Student: The target is the mitochondrial serine/threonine-protein phosphatase PGAM5: MKNDNRSPEFLLNAKKYDKASDAEKKKMDEEVKATATRHIILIRHGQYVMDSEKKNLTPLGREQAALVGKRLADSGLKFDGLVMSTMARATETAEIILERMPELKRISCSLLEEGPPYPPVPAVDHWKPPHSEFFSESARIESAFRRHIHRAPPSQKEDSHEIIVCHANVIRYFVCRYVPTSWLIC

The starting nanobody, numbered sequentially, is: QVKLQQSGGGLVQPGGSLRLSCAASESVFNLRNRGWYRQAPGNQRELVATIAKYGIIRYADSVKGRFTISRDNAKNTVYLQMNNLEPGDTAVYYCNLAVWRNHNYYDDYWGQGTQVTVSS

Predicted starting complex, target first:
Amino acid sequence: MKNDNRSPEFLLNAKKYDKASDAEKKKMDEEVKATATRHIILIRHGQYVMDSEKKNLTPLGREQAALVGKRLADSGLKFDGLVMSTMARATETAEIILERMPELKRISCSLLEEGPPYPPVPAVDHWKPPHSEFFSESARIESAFRRHIHRAPPSQKEDSHEIIVCHANVIRYFVCRYVPTSWLIC
Amino acid sequence: QVKLQQSGGGLVQPGGSLRLSCAASESVFNLRNRGWYRQAPGNQRELVATIAKYGIIRYADSVKGRFTISRDNAKNTVYLQMNNLEPGDTAVYYCNLAVWRNHNYYDDYWGQGTQVTVSS
């Protein structure tokens, strides 16, 4: 199934399109058509200290981040940017990765923070947060998806390789949202 | 505001060694980078060596194998060990500390500079 999420940089005017001739519609369709592919690399943060206020990476978590950074730098790919969750563990993971690619553009995005977009399956009797929490968190993570997981804008003429450093639930949401098949448990 | 105090430097014969030190007045949570730059008369300031927050080290090609950058985080200090010095290493050496202001912007802080002169 194809991702129907269009680039936020370009929107087709429905009123103008409905009134256009067939030739004008064809031209308008070509103006919004993506001709490049965005390759999104999703990276989960390294191991972290759960029992601390800041929840920074453990020494092992920093080693994990360093190995990923080395793997990416040695891959032969030219990366076009990195987006990171604002949470300490994800930011620290991304910063370690970026030390091997210091010229890579970085963006911090709070929409990528961890959260529970769905009630647990199976249900957990002793943990029943209000339904409004799942609703608000799923809306936030859907906003992150629409912002970051979309077709290349028409202005992009070359394929890109883009890195997103975030969290398990966010990654699971993105994968399930991108490929919504019955064999994936979301 | 963080202040950088440099020490070391001076006059040395070719083949000699010097060690530069740079102490920061306080620890920095948003550290991006620490390092050494140099400027000879009539030239632009150029990178010599850097050590990033998590330990990635970079050297200018002209000093690889001769210079070693190191740090002592407990003392907020960065060091440059300069071996096999050549007349072309003559310059004013500046300590640099780069601190993230936000995710894409950082501020540079500079030490006062110290003269290194390599002369026969």
């Amino acid at each position: 199934m194809k991702n129907d999420n269009r680039s936020p940089e370009f929107l087709l005017n429905a009123k103008k399109y409905d009134k256009a001739s067939d030739a004008e519609k064809k031209k308008m369709d070509e103006e919004v058509k993506a001709t490049a592919t965005r390759h999104i690399i999703l990276i989960r943060h390294g191991q972290y200290v759960m029992d601390s206020e800041k929840k920074n990476l453990t020494p092992l978590g920093r080693e994990q981040a360093a190995l990923v950074g080395k793997r990416l730098a040695d891959s032969g790919l030219k990366f076009d940017g990195l987006v990171m969750s604002t949470m300490a563990r994800a930011t620290e993971t991304a910063e370690i990765i970026l030390e091997r690619m210091p010229e890579l553009k970085r963006i911090s995005c709070s929409l990528l923070e961890e959260g529970p977009p769905y009630p647990p399956v199976p249900a957990v009797d002793h943990w029943k947060p209000p339904h409004s929490e799942f609703f608000s968190e799923s809306a936030r993570i859907e906003s992150a998806f629409r912002r970051h997981i979309h077709r290349a804008p028409p202005s992009q003429k070359e394929d890109s390789h883009e890195i997103i450093v975030c969290h398990a639930n966010v990654i699971r949401y993105f994968v399930c949202r991108y490929v919504p098949t019955s064999w994936l448990i979301c | 505001q963080v202040k950088l105090q440099q020490s070391g430097g001076g006059l040395v014969q070719p083949g000699g060694s010097l060690r530069l030190s740079c102490a920061a007045s306080e620890s920095v949570f948003n550290l991006r980078n620490r390092g050494w730059y140099r400027q000879a008369p009539g030239n632009q300031r150029e990178l010599v060596a850097t050590i990033a927050k998590y330990g990635i080290i970079r050297y200018a090609d002209s000093v690889k194998g001769r210079f070693t950058i190191s740090r002592d985080n407990a003392k907020n200090t960065v060091y440059l060990q300069m071996n096999n010095l050549e007349p072309g290493d003559t310059a004013v050496y500046y300590c640099n500390l780069a601190v993230w202001r936000n995710h894409n912007y950082y501020d540079d802080y500079w030490g006062q500079g110290t003269q290194v002169t390599v002369s026969s």

Tutor: All structures and binding effects here are computational predictions, not measurements.

Student: The binder's Asn104, in CDR3, hydrogen-bonds to the backbone of target Arg106. Does N104D raise, lower or preserve binding?

Tutor: It lowers predicted binding, and no reliable pose emerges. Aspartate lacks the amide hydrogen-bond donor, which that backbone may need.

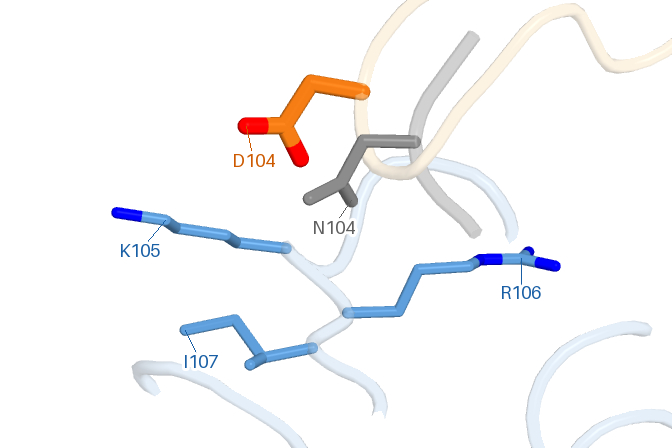
N104D near target Lys105, Arg106 and Ile107, with the old side chain gray, the new one orange and target residues blue. Dashes in these pictures mark polar contacts in a single prediction; a bond that most other predictions lack is treated as absent in the text.

Student: In CDR2, Ala52 touches target Glu99, while Tyr54 lies against Glu92, Glu95, Ile96 and Glu99, hydrogen-bonding to Glu95 and, through its backbone, Glu99. CDR3's Trp100 rests on target Arg106. With only A52D+Y54H+W100R, would binding stay the same?

Tutor: No, it is predicted to fall sharply, with no dependable pose. Aspartate near glutamate and arginine near arginine could both repel, but the mutations' effects cannot be separated.

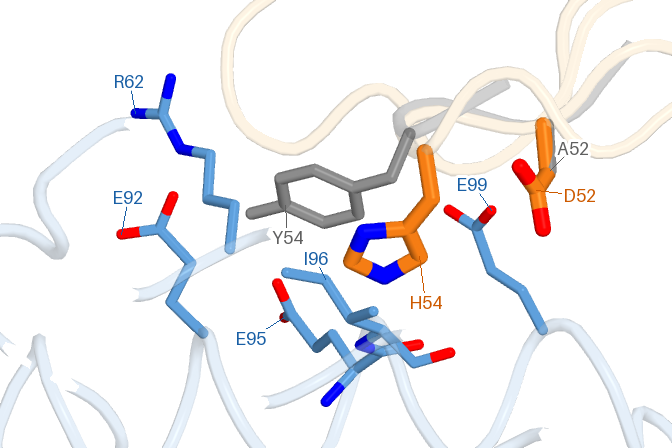
Y54H and A52D, overlaid on the earlier pose, near target Glu92, Glu95 and Glu99.

Student: CDR3's His103 contacts target Ile107. Is H103N likely to strengthen binding?

Tutor: Yes, likely, and this candidate becomes the current lead. Asn103 touches target Arg106 and Ile107, bonds through its backbone to Arg106, and hydrogen-bonds to Ser108's backbone. A smaller side chain may let the loop settle against this strand.

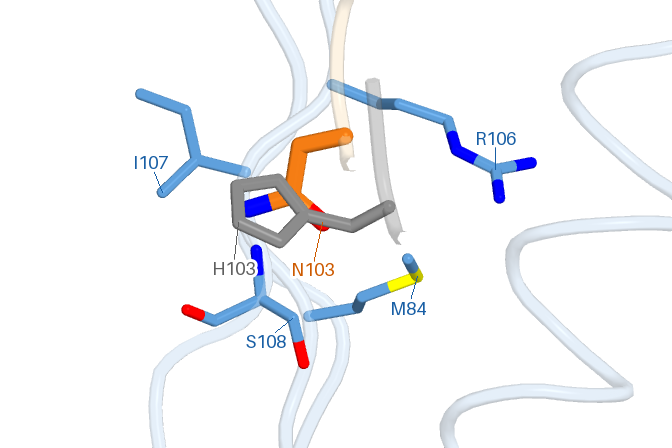
H103N beside target Arg106, Ile107 and Ser108.

Student: Tyr54 sits on the target helix, Asn103 on the strand, and Asn104 touches target Lys105 and bonds to Arg106. Which way does Y54I+N103Q+N104Q push binding?

Tutor: Steeply downward in the prediction, leaving the pose uncertain. Losing the ring or lengthening either amide could be responsible.

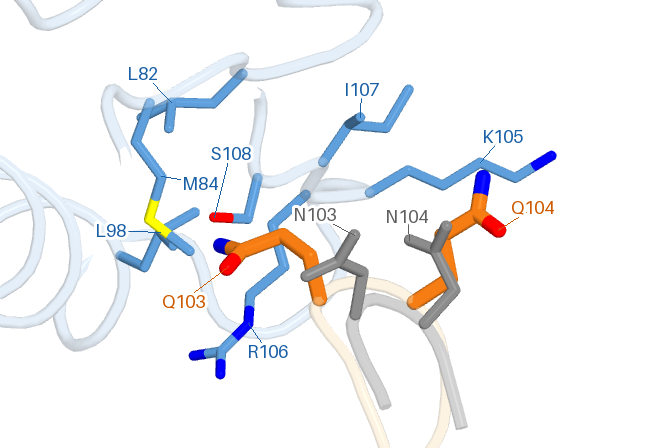
N103Q and N104Q, overlaid on the earlier pose, near target Lys105 through Ser108.

Student: CDR2's Ile56 contacts target Glu99 and Arg100, with a backbone bond to Glu99. Trp100 and Asn103 meet target Arg106. Is binding better with I56P+W100M+N103L?

Tutor: No, it is modelled as much worse, without a trustworthy pose. Proline cannot donate a backbone hydrogen bond, making it a suspect, though it is not isolated.

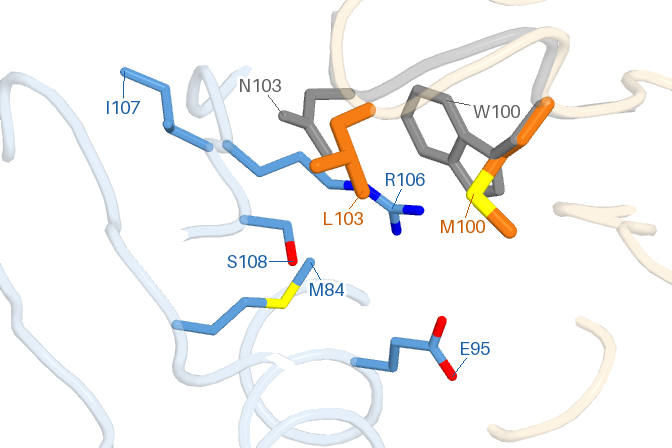
N103L and W100M, overlaid on the earlier pose, near target Arg106, Ile107 and Ser108.

Student: CDR2's Arg58 bonds to the backbone of target Glu99 and Arg100 and touches Pro102. With Tyr54 on the helix and Asn103 on the strand, what does Y54R+R58I+N103W do?

Tutor: It greatly lowers predicted binding, and no clear pose remains. Arginine might seem suited to the target's glutamates, but here any benefit fails to offset the combined changes.

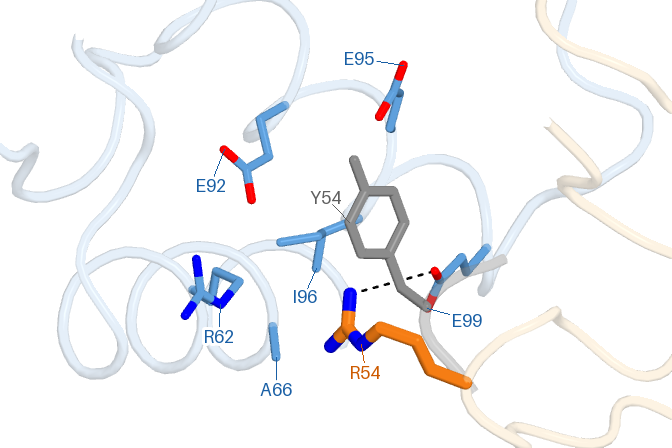
Y54R near target Arg62, Glu92, Glu95 and Glu99.

Student: CDR1's Arg32 only grazes target Pro102. Would R32F alone leave binding unchanged?

Tutor: No, computed binding drops steeply and the pose becomes unreliable. That faint contact does not explain it, though positive charge may matter near this acidic surface.

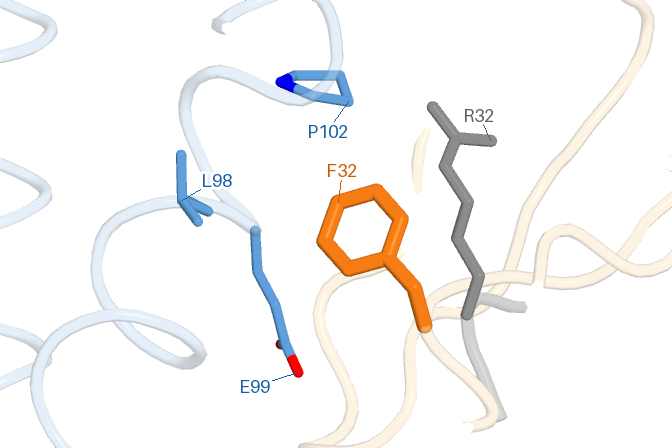
R32F near target Leu98, Glu99 and Pro102.

Student: Arg58 holds the target backbone at Glu99 and Arg100, Asn103 holds the strand, and CDR3's Asp108 has no lasting contact. Is R58K+N103L+D108N likely to strengthen binding?

Tutor: Yes, likely, and all three enter the current lead. Leu103 keeps the backbone bond to target Arg106 and lies along Arg106, Ile107 and Ser108. Lys58 and Asn108 make no stable contact, while Arg32 gains a salt bridge to target Glu103. No single mutation can take the credit.

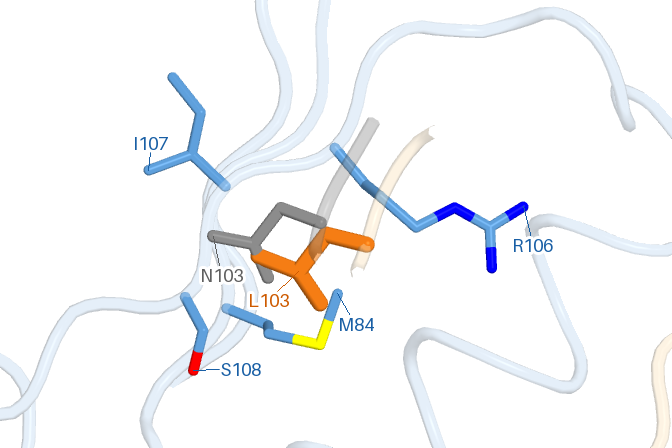
N103L beside target Arg106, Ile107 and Ser108.

Student: Starting from that leucine on the strand, in which direction does L103F push binding?

Tutor: Downward, by prediction. Phe103 still touches target Arg106 and Ser108 but loses Ile107 and the backbone bond. The ring probably holds the loop too far out.

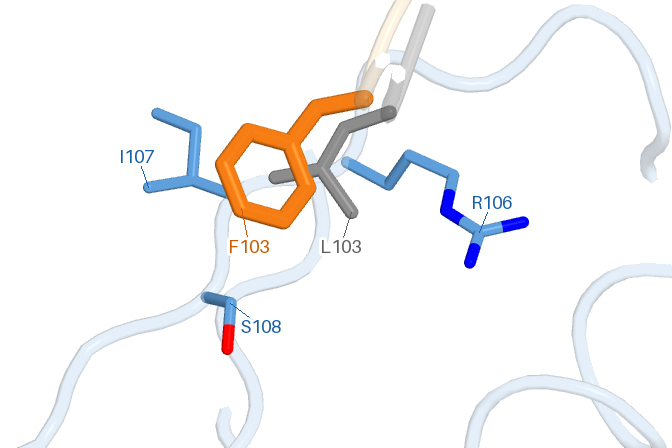
L103F beside target Arg106, Ile107 and Ser108.

Student: Asn104 still touches target Lys105 and bonds to Arg106's backbone. Does the nanobody bind better with N104E?

Tutor: No, worse in the model. Glu104 finds no stable partner, and both Arg32's salt bridge and Leu103's backbone bond disappear. The amide seems to matter more than a charge opposite the target's lysine.

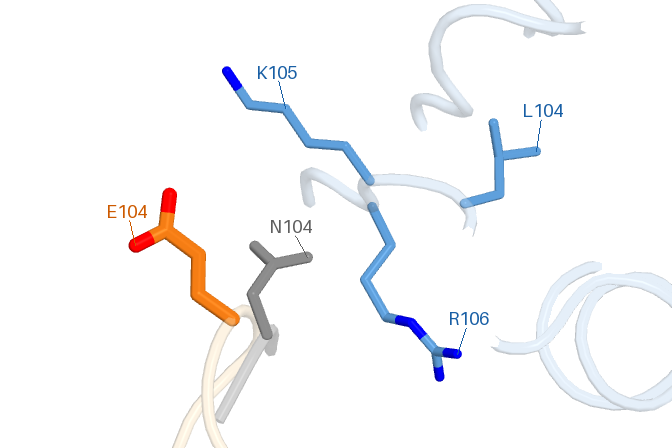
N104E near target Leu104, Lys105 and Arg106.

Student: At that same asparagine, does N104G raise, lower or preserve binding?

Tutor: It lowers predicted binding greatly, with no convincing pose. Glycine adds no charge, so losing the amide probably hurts in itself, perhaps along with a looser loop.

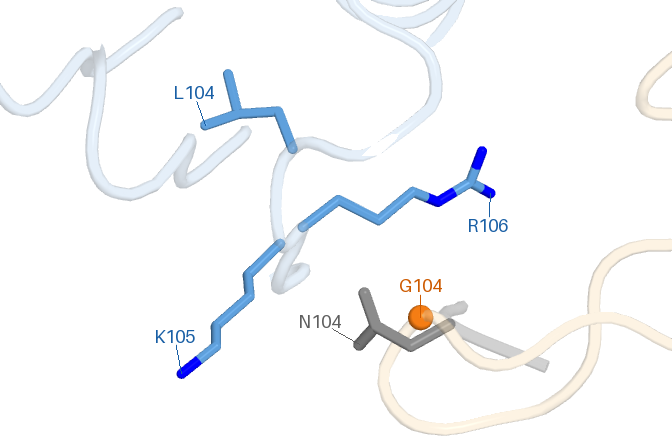
N104G near target Leu104, Lys105 and Arg106.

Student: Ala52 touches target Glu99, Gly55 just brushes it, and Tyr54 covers the helix. Would binding stay the same with A52I+Y54H+G55Y?

Tutor: No, it is expected to decrease. The nanobody adopts another pose, where none of these residues keeps a stable contact. Added bulk or the lost tyrosine may dislodge CDR2.

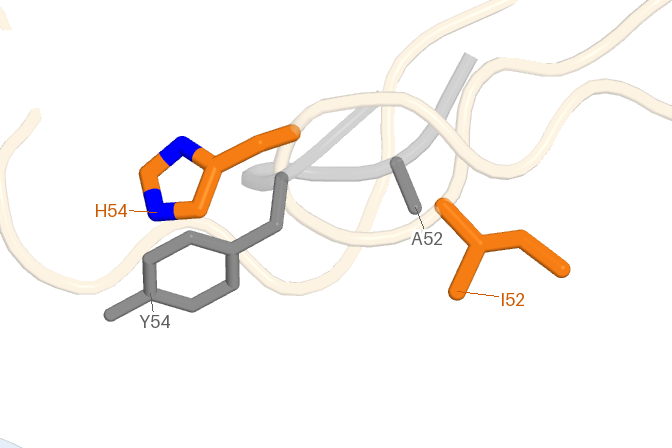
Y54H and A52I, with the old binder overlaid on the new pose and no target residue close enough to draw.

Student: CDR2's Lys53 bonds through its backbone to target Glu99. Is K53R likely to strengthen binding?

Tutor: No, it is probably neutral, so the current lead stays. Arg53 keeps that bond and adds a salt bridge to target Glu95. Such pairs may gain little, since both charges must shed water.

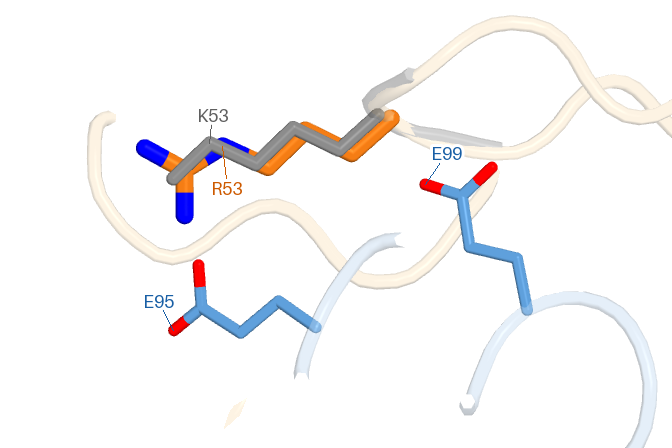
K53R beside target Glu95 and Glu99.

Student: Tyr54 meets the helix, while Trp100 and Asn104 meet target Arg106. Which way does Y54I+W100E+N104D push binding?

Tutor: Far downward, as computed, with no settled pose. N104D was unfavorable alone earlier, but the other mutations' shares are unknown.

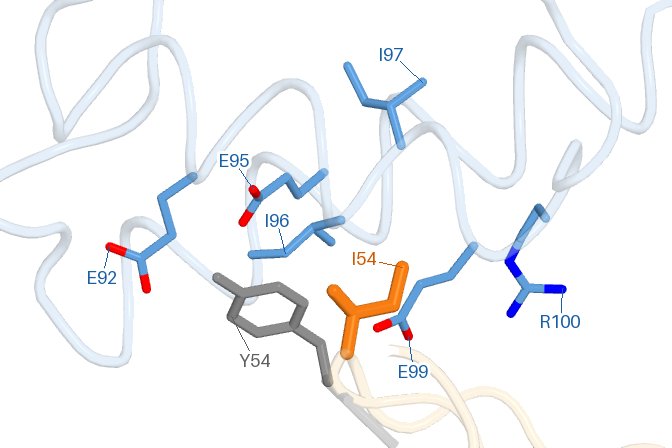
Y54I, overlaid on the earlier pose, near target Glu92, Glu95, Ile96 and Glu99.

Student: Gly55 skims target Glu99, Lys58 has no regular partner, and Asn104 bonds to target Arg106. Is binding better with G55L+K58G+N104F?

Tutor: No, it is predicted to be much worse, and the pose is unresolved. Losing Asn104's amide again is a plausible cause, though the CDR2 mutations may contribute.

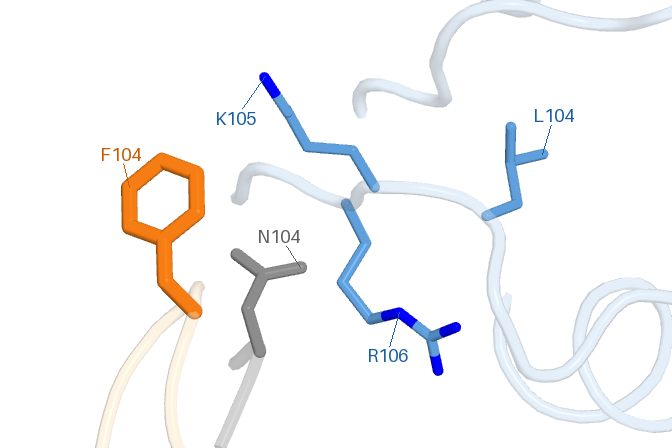
N104F near target Leu104, Lys105 and Arg106.

Student: Ile56 lies against target Glu99 and Arg100, with its backbone bond to Glu99. Does I56F raise, lower or preserve binding?

Tutor: It raises predicted binding greatly and joins the current lead. Phe56 keeps the same partners and bond, so contacts alone do not explain the gain. A flat ring may cover those long side chains better.

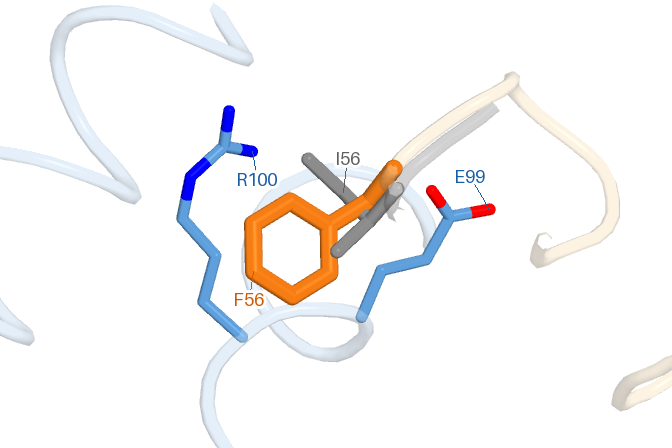
I56F beside target Glu99 and Arg100.

Student: Tyr54 now touches target Arg62 as well as its helix partners. Would Y54G alone leave binding unchanged?

Tutor: No, modelled binding collapses, leaving no credible pose. Removing the ring and hydroxyl probably costs both broad packing and the bond to target Glu95.

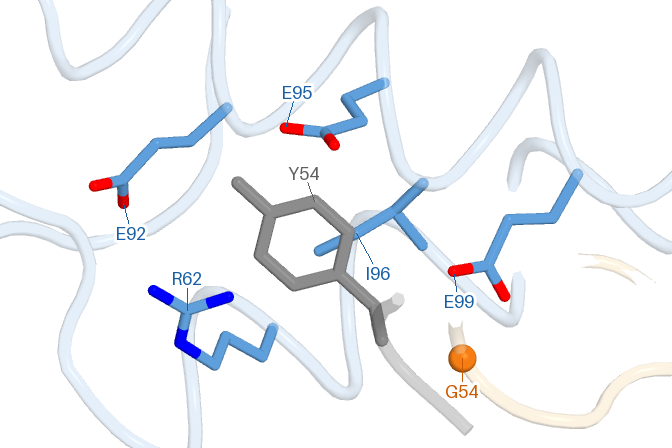
Y54G near target Arg62, Glu92, Glu95, Ile96 and Glu99.

Student: Which candidate is best overall?

Tutor: The one carrying I56F+R58K+H103L+D108N, predicted to bind far better than the start, with a confidently modelled interface: QVKLQQSGGGLVQPGGSLRLSCAASESVFNLRNRGWYRQAPGNQRELVATIAKYGFIKYADSVKGRFTISRDNAKNTVYLQMNNLEPGDTAVYYCNLAVWRNLNYYDNYWGQGTQVTVSS

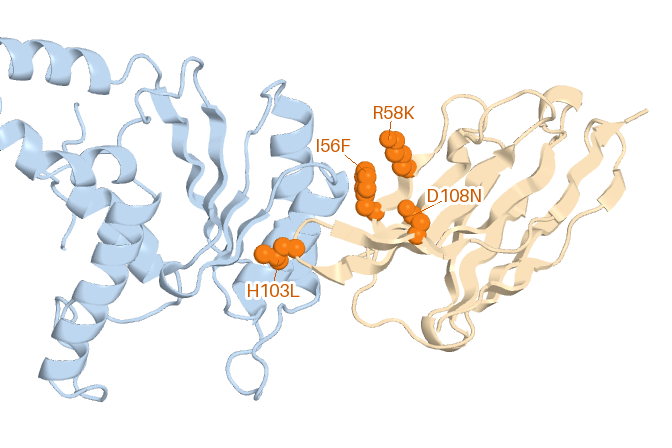
The final complex, with the target pale blue, the binder pale orange and side chains that differ from the start as orange spheres.

Student: What does this target want from a binder?

Tutor: The predictions favor gripping two neighboring patches. On the target helix from Glu92 to Arg100, they favor binder Tyr54 and Phe56, with CDR2 backbone bonds to Glu99. Position 53 accepts lysine or arginine.

Along target Lys105 to Ser108, they favor Asn104's short, neutral amide and a medium side chain at binder position 103, asparagine or leucine, that permits the backbone bond to Arg106. Between the patches, binder Arg32 pairs with target Glu103. Trp100 stays against target Arg106, although it is never changed alone.

The predictions argue against acids or glycine at binder position 104, rings at 103, phenylalanine at 32 and removing Tyr54's side chain. Proline at 56 and bulk at 52 or 55 are suspect, but appear only in combinations.